Student: The target is an ASCH domain-containing protein from an unclassified Bradyrhizobium.

Target sequence: MICGAWHHRQSSYKPQDYPTMKVKGISIRQPYAWLVVSGLKPIENRSQNTRHRGRLLILASQKMHVHSVREVSRRYGVEIPTLLPMAGIIGEVELVDVVTSSRSKWFEGPFGLVLENARIWPKLVPYNGKLGLFDVEL

Starting minibinder: GKAVYIFVGKPPEIAMELIAKIYQQLFDKLGDKVKDIKDIELKPMYRLKGGKLVKVADIIVRMANDNEETFKKLVEILKNMGLKIKELNE

Co-folded model of the target and the binder:
Amino acid sequence: MICGAWHHRQSSYKPQDYPTMKVKGISIRQPYAWLVVSGLKPIENRSQNTRHRGRLLILASQKMHVHSVREVSRRYGVEIPTLLPMAGIIGEVELVDVVTSSRSKWFEGPFGLVLENARIWPKLVPYNGKLGLFDVEL
Amino acid sequence: GKAVYIFVGKPPEIAMELIAKIYQQLFDKLGDKVKDIKDIELKPMYRLKGGKLVKVADIIVRMANDNEETFKKLVEILKNMGLKIKELNE
Repeated sequence: MICGAWHHRQSSYKPQDYPTMKVKGISIRQPYAWLVVSGLKPIENRSQNTRHRGRLLILASQKMHVHSVREVSRRYGVEIPTLLPMAGIIGEVELVDVVTSSRSKWFEGPFGLVLENARIWPKLVPYNGKLGLFDVEL
Repeated sequence: GKAVYIFVGKPPEIAMELIAKIYQQLFDKLGDKVKDIKDIELKPMYRLKGGKLVKVADIIVRMANDNEETFKKLVEILKNMGLKIKELNE
């Protein structure tokens, strides 16, 4: 076997491949995505349970419910922004529990994701959502 | 169900601003009939412009029901805004 030197043309420094950070996300239609990241809607209703807890990215979907903005503004006395970001990550929450019953007006079930520590991101990060909870690579 | 496709062909940020304007017009002009409107969708896509792929978006407005009177009003509102549209039946 010939022990020949293999000449690498690469630089002497190469950034190490860092593990991609994967954070759970969910896609929510406006205006509800904004309500969640603003802390006004602390329950997200889903058809399926999840064991995930902790950080949860909130993606505004490509769709906006037209009638819901007026109903929510009237019911809660809040002013919903006219320009709502869509089709990307708009903020994050902490998923702290999943319940099957609640006195909250926001609970419809069958599973209520209980959300805390809502935070709006300063800028929309475009990202394609998926059904249910999914891994978002940051 | 019935819908209106809006040819915007602008960056998604510009199309979002247009969605906000459309939304306000629907509330202003339809009043209680806004219940007949289901949603407004931002439809992103890539198009060739000058040999380069550019990200743009169009808009779809969907009816919640078969109310023909509201649909005709929806079409007129969008046309009066100067928008290029086509009617869909999905």

Tutor: Every structure and binding outcome here is a prediction from a modelled interface, not a measurement.

Student: The first trial changes the binder's Leu42 to Phe. This leucine, on the second strand, hydrogen-bonds through its backbone to target Gln62 and rests against target Met86. Is the variant expected to gain or lose affinity?

Tutor: Expected to lose it. Phe42 keeps the backbone pairing and touches target Gln62, Met86 and Ala87, but binder Ile19 loses contact with that methionine. The larger ring may disturb the packing around it.

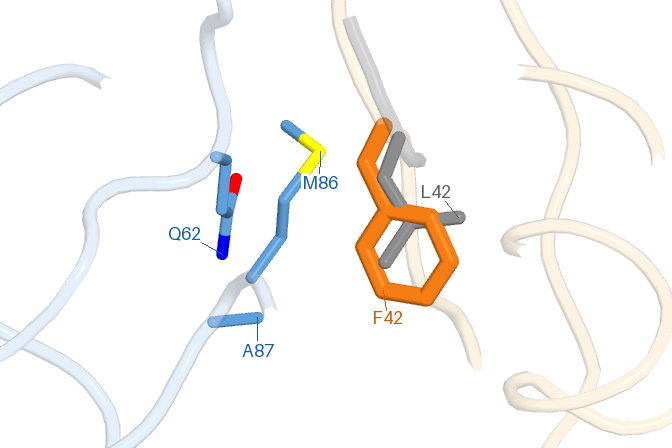
Leu42 to Phe, with the old side chain gray, the new one orange, and target Gln62, Met86 and Ala87 blue. Only one of the repeated predictions is pictured each time, with dashes for its possible hydrogen bonds; the text follows the consensus of the predictions, so the two can differ.

Student: Next come Ile40 to Val and Arg62 to Asn. Binder Ile40 pairs backbones with target Met64 and touches target Val66, while binder Arg62 sits near the similarly charged target Lys63. Gain, loss, or wash?

Tutor: A large predicted loss, with no reliable bound arrangement. Valine may be too short to pack well, though the edits cannot be separated.

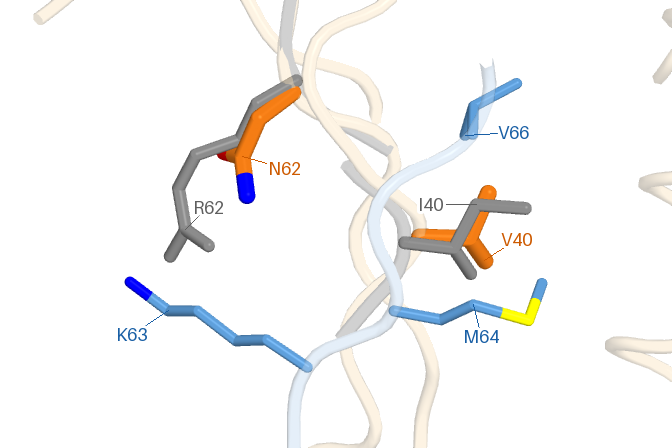
Ile40 to Val and Arg62 to Asn, laid onto the earlier pose beside target Lys63, Met64 and Val66.

Student: Binder Glu41, on the second strand, lies against target Gln62 and Lys63. Is predicted binding impaired by Glu41 to Arg?

Tutor: Yes, severely, in the prediction, and the binder has no convincing placement. Putting a positive charge beside the target's lysine probably creates repulsion.

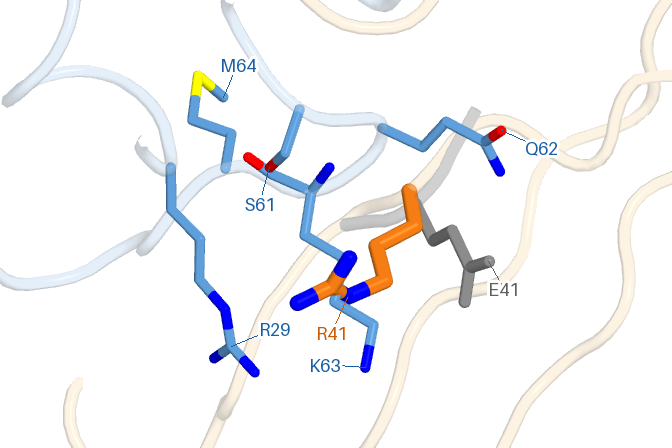
Glu41 to Arg, superimposed on the earlier pose near target Arg29, Gln62 and Lys63.

Student: Binder Asp39 forms a salt bridge with target Arg29, and binder Arg62 neighbours target Lys63. Is Asp39 to Asn with Arg62 to Val an upgrade or a downgrade?

Tutor: A steep predicted downgrade, leaving the contacts uncertain. Neutral asparagine cannot form the salt bridge, a plausible cause, although the valine may contribute.

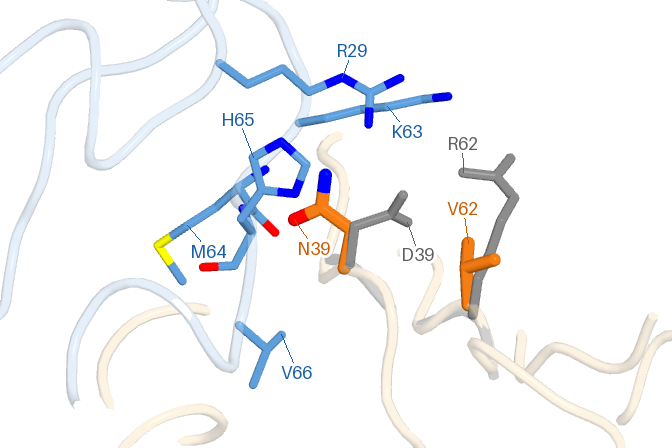
Asp39 to Asn and Arg62 to Val, placed on the earlier pose near target Arg29 and Lys63.

Student: In the binder's first helix, Ile19 touches target Met86. Is the Ile19 to Lys variant predicted to gain or lose affinity?

Tutor: Predicted to lose it sharply. No dependable complex emerges, perhaps because a charged group is costly to bury against a greasy methionine.

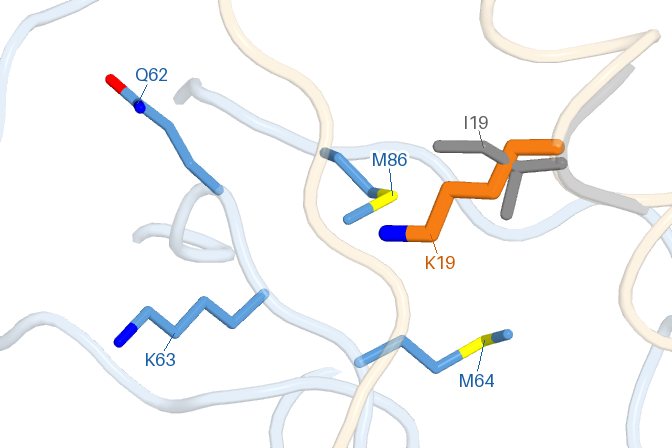
Ile19 to Lys, overlaid on the earlier pose with target Met64 and Met86.

Student: Now Phe27 to Gln comes with Leu42 to Phe. Binder Phe27 leans on target Arg70, and binder Leu42 meets target Gln62 and Met86. Gain, loss, or wash?

Tutor: A predicted loss. Gln27 only grazes target Val66 and Arg70, while Phe42 keeps its backbone pairing and contacts target Met86 and Ala87. Phe42 is unfavorable alone, so the glutamine's share is unclear.

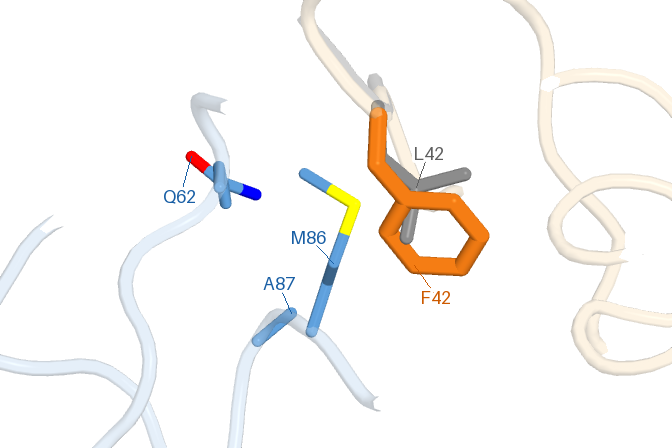
Leu42 to Phe, with target Gln62, Met86 and Ala87.

Student: Binder Ala20, in the first helix, nestles against target Thr82 and Leu83. Does Ala20 to Pro impair modelled binding?

Tutor: Yes, predicted binding is much weaker, with no trustworthy pose. Proline lacks the backbone hydrogen that a helix needs for bonding, so it probably distorts this stretch. The starting sequence remains the best design so far.

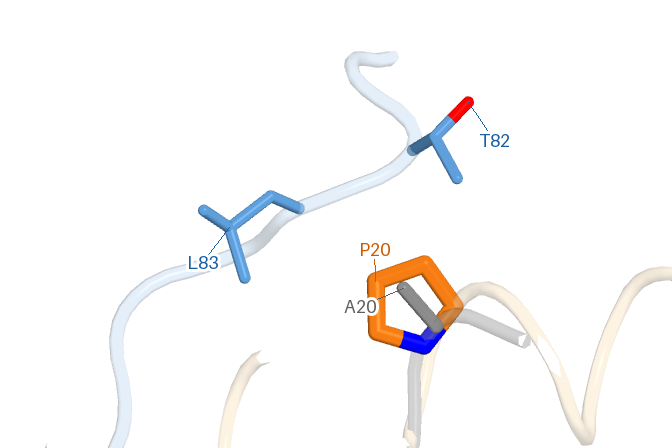
Ala20 to Pro, laid onto the earlier pose beside target Thr82 and Leu83.

Student: Further along that helix, Tyr23 contacts target Met64 and Val69. Is Tyr23 to His an upgrade or a downgrade?

Tutor: A predicted upgrade. His23 keeps those contacts, touches target Val66 and hydrogen-bonds to its backbone. The smaller ring seems to put a polar nitrogen where the target's backbone can use it, without sacrificing packing. This becomes the best design so far.

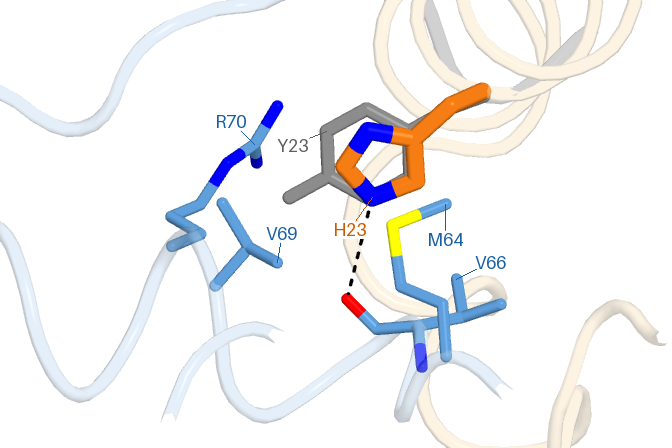
Tyr23 to His, with target Met64, Val66, Val69 and Arg70.

Student: On that design come Phe27 to Leu and Asp39 to Glu. The phenylalanine rests on target Arg70, and the aspartate bridges to target Arg29. Is affinity expected to rise or fall?

Tutor: Expected to rise. Leu27 still touches target Arg70 and adds a backbone hydrogen bond to it. Glu39 forms salt bridges with target Arg29 and Lys63, also lying against the lysine. Its extra length plausibly suits this positive patch, but neither edit is tested alone. Both carry forward.

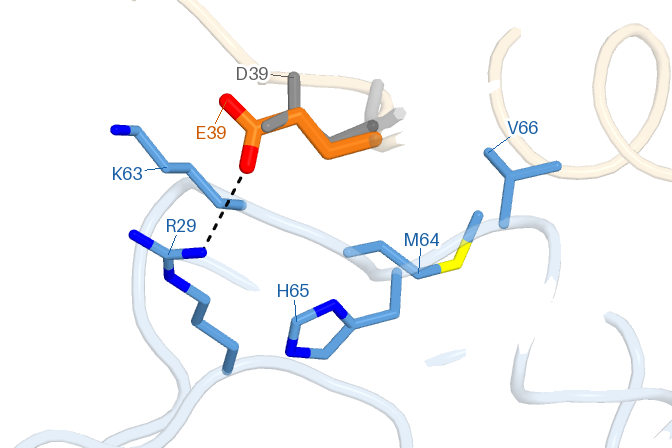
Asp39 to Glu, with target Arg29 and Lys63.

Student: Binder Ala20 touches target Thr82 and Leu83, while binder Lys38 pairs backbones with target Val66 and sits near the positive target Arg29. Ala20 to Gln with Lys38 to Gln: gain, loss, or wash?

Tutor: A large computed loss. The glutamines preserve the packing and backbone pairing, and the like-charge contact goes, but binder His23 loses its hydrogen bond to target Val66. Extra bulk at binder position 20 might shift the helix, though either edit could be responsible.

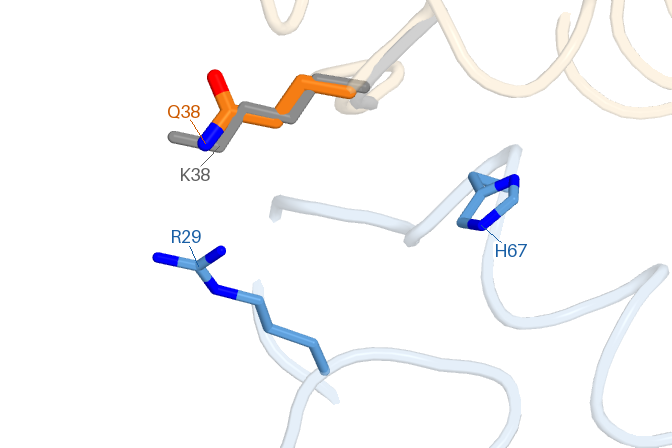
Lys38 to Gln, with target Arg29 and His67.

Student: Is modelled binding impaired by Ile40 to Met with Arg62 to Asn? The isoleucine now touches target Met64 and Val66 besides its backbone pairing, and the arginine remains near target Lys63.

Tutor: Yes, it is predicted to suffer. Met40 keeps the pairing and touches target Val66, but no longer packs against target Met64. Binder Asn62 has no lasting contact. Target Gln62 also loses its contact with binder Glu41 and a hydrogen bond from binder Leu42. A less snug strand may outweigh any relief from repulsion.

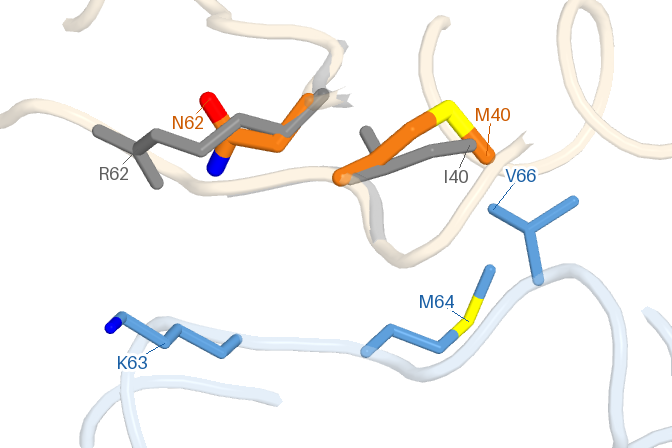
Ile40 to Met and Arg62 to Asn, with target Lys63, Met64 and Val66.

Student: Another trial combines Ile40 to Leu with Pro44 to Ala. The isoleucine meets target Met64 and Val66, and the proline target Gln62. Upgrade or downgrade?

Tutor: A modelled downgrade. Leu40 retains the backbone pairing and contact with target Val66, but loses the packing against target Met64. Ala44 makes no consistent contact, and binder Leu42 loses a hydrogen bond to target Gln62. Isoleucine's branching may matter, or alanine may be too small.

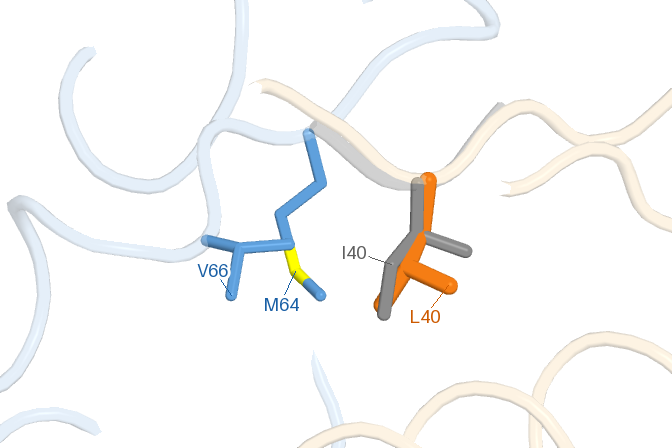
Ile40 to Leu, with target Met64 and Val66.

Student: Binder His23 touches target Met64, Val66 and Val69, bonding to the Val66 backbone. Ile37, in a binder loop, also touches target Val66. Is His23 to Tyr with Ile37 to Trp predicted to gain or lose affinity?

Tutor: Predicted to lose a great deal. Both rings keep the packing partners, but the histidine's hydrogen bond disappears. So do binder Ile19's contact with target Met86 and binder Leu27's bond to target Arg70. Undoing the favorable histidine probably hurts, and the bulky tryptophan may add strain.

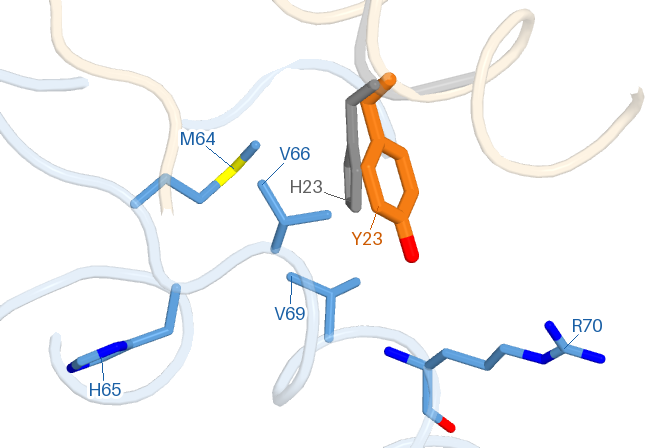
His23 to Tyr, with target Met64, Val66 and Val69.

Student: What about Ile37 to Glu with Ile40 to Phe? Both isoleucines contact target Val66, and Ile40 also meets target Met64. Gain, loss, or wash?

Tutor: A heavy predicted loss, without a credible docked structure. A charge beside the target's valine, an oversized ring on the strand, or both could spoil this hydrophobic cluster.

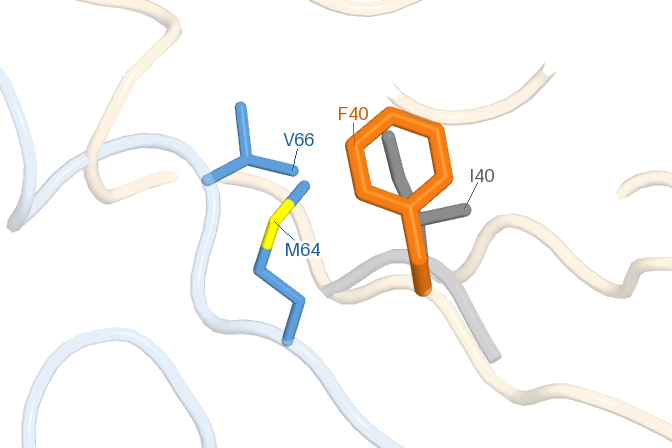
Ile40 to Phe, superimposed on the earlier pose with target Met64 and Val66.

Student: Binder Arg47, on the second strand, has no persistent contact with the target. Is computed binding impaired by Arg47 to Lys?

Tutor: No, it is predicted to be preserved. Lysine keeps the charge and likewise makes no regular contact, which probably explains why little changes. The edit is not carried forward.

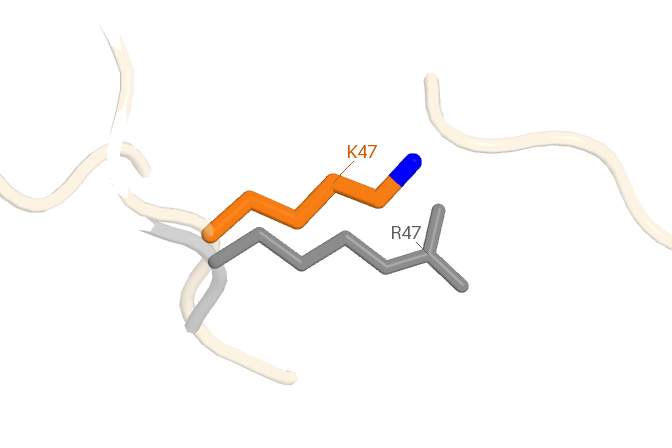
Arg47 to Lys, with no target residue near enough to draw.

Student: Binder Met16, in the first helix, lies against target Pro85 and Met86, and binder Ile37 against target Val66. Is Met16 to Ile with Ile37 to Arg an upgrade or a downgrade?

Tutor: A major predicted downgrade, with the binder's placement unresolved. Isoleucine may lack methionine's flexible reach, and arginine brings charge to a nonpolar contact. Either could be the cause.

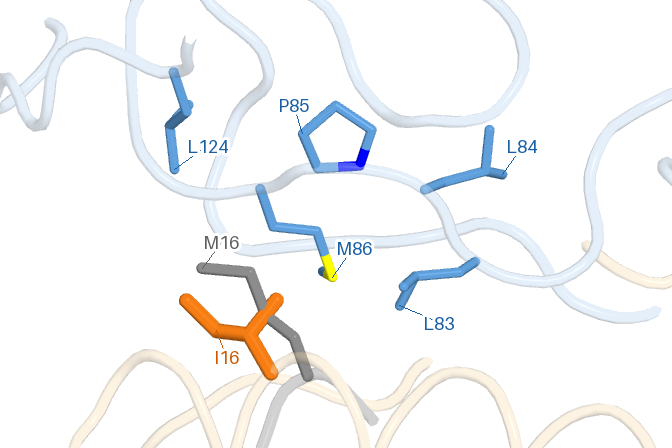
Met16 to Ile, overlaid on the earlier pose near target Leu83, Pro85 and Met86.

Student: Val34, in the binder's second helix, only brushes target Val66, His67 and Arg70, while binder Pro44 touches target Gln62. Is Val34 to Thr with Pro44 to Ile expected to gain or lose affinity?

Tutor: Expected to gain it. Thr34 settles against target Val66 and His67 and hydrogen-bonds to the histidine, while Ile44 keeps contact with target Gln62. Binder Asp28 gains a salt bridge with target Arg70. Binder Lys38 loses both its closeness to target Arg29 and its backbone pairing with target Val66, and binder Glu41 leaves target Gln62. Threonine offers a hydroxyl in a valine-sized shape, which may suit this polar spot, but the credit belongs to the pair. Both join the best design so far.

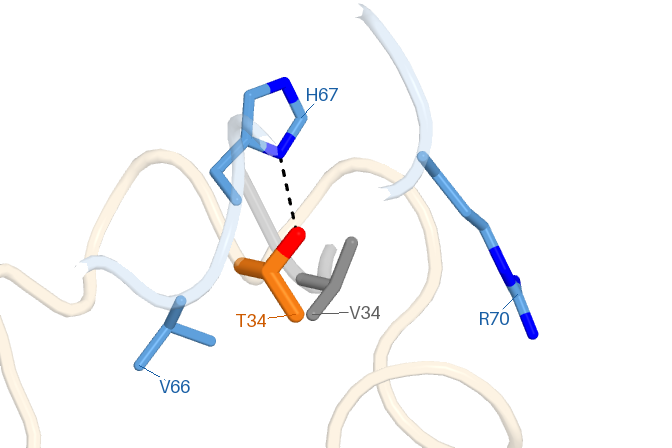
Val34 to Thr, with target Val66, His67 and Arg70.

Student: Then Thr34 to Tyr comes with Glu39 to Asp. The threonine touches target Val66 and bonds to target His67, and the glutamate bridges to target Arg29 and Lys63. Gain, loss, or wash?

Tutor: A predicted loss, so neither is kept. Tyr34 gives up target His67, instead touching target Val66 and Arg70 and bonding to the valine's backbone. Asp39 reaches only target Arg29. Binder Gly31, Lys38 and Ile40 gain contacts, but binder His23 parts from target Val66, and binder Glu17 from target Leu83. The larger ring and shorter acid may together seat the binder less well.

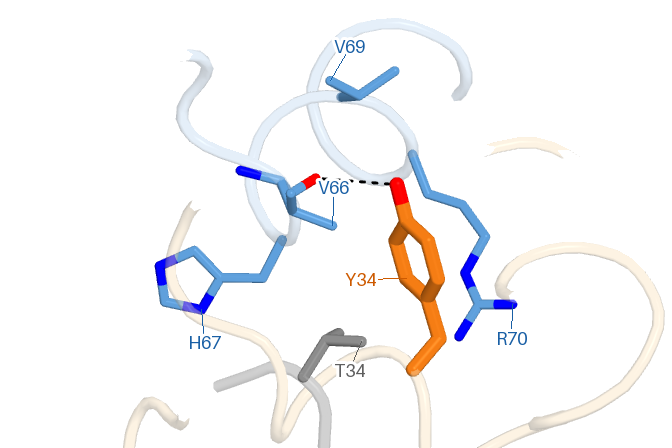
Thr34 to Tyr, with target Val66, His67, Val69 and Arg70.

Student: Which design is best overall?

Tutor: The one carrying Tyr23 to His, Phe27 to Leu, Val34 to Thr, Asp39 to Glu and Pro44 to Ile. Its predicted binding is far better than the start's, and its interface is modelled with confidence.

Final sequence: GKAVYIFVGKPPEIAMELIAKIHQQLLDKLGDKTKDIKEIELKIMYRLKGGKLVKVADIIVRMANDNEETFKKLVEILKNMGLKIKELNE

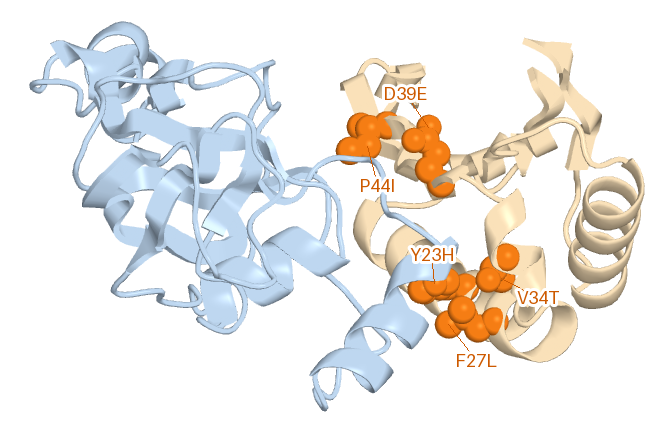
The final complex, with the target pale blue, the binder pale orange, and side chains that differ from the start as orange spheres.

Student: So what does this target want from a binder?

Tutor: The predictions favor a strand whose Ile40 and Leu42 pair backbones with target Met64 and Gln62, flanked by nonpolar side chains of matching size. Binder Met16, Ile19 and Leu42 cover target Met86, binder Ile37 and Ile40 cover target Val66, and the binder's small Ala20 fits against target Thr82 and Leu83.

Around that core, they favor compact hydrogen-bonding side chains, with binder His23 reaching the backbone of target Val66 and binder Thr34 reaching target His67. Acids face the positive residues: binder Glu39 meets target Arg29 and Lys63, and binder Asp28 meets target Arg70. Binder Leu27 and Ile44 supply aliphatic packing. Of the retained edits, only the histidine is supported on its own.

They disfavor proline at binder position 20, positive charge at 19 or 41, and phenylalanine at 42. Every variant replacing binder Ile37 or Ile40 also fares worse, though always alongside another edit, so the predictions favor keeping both.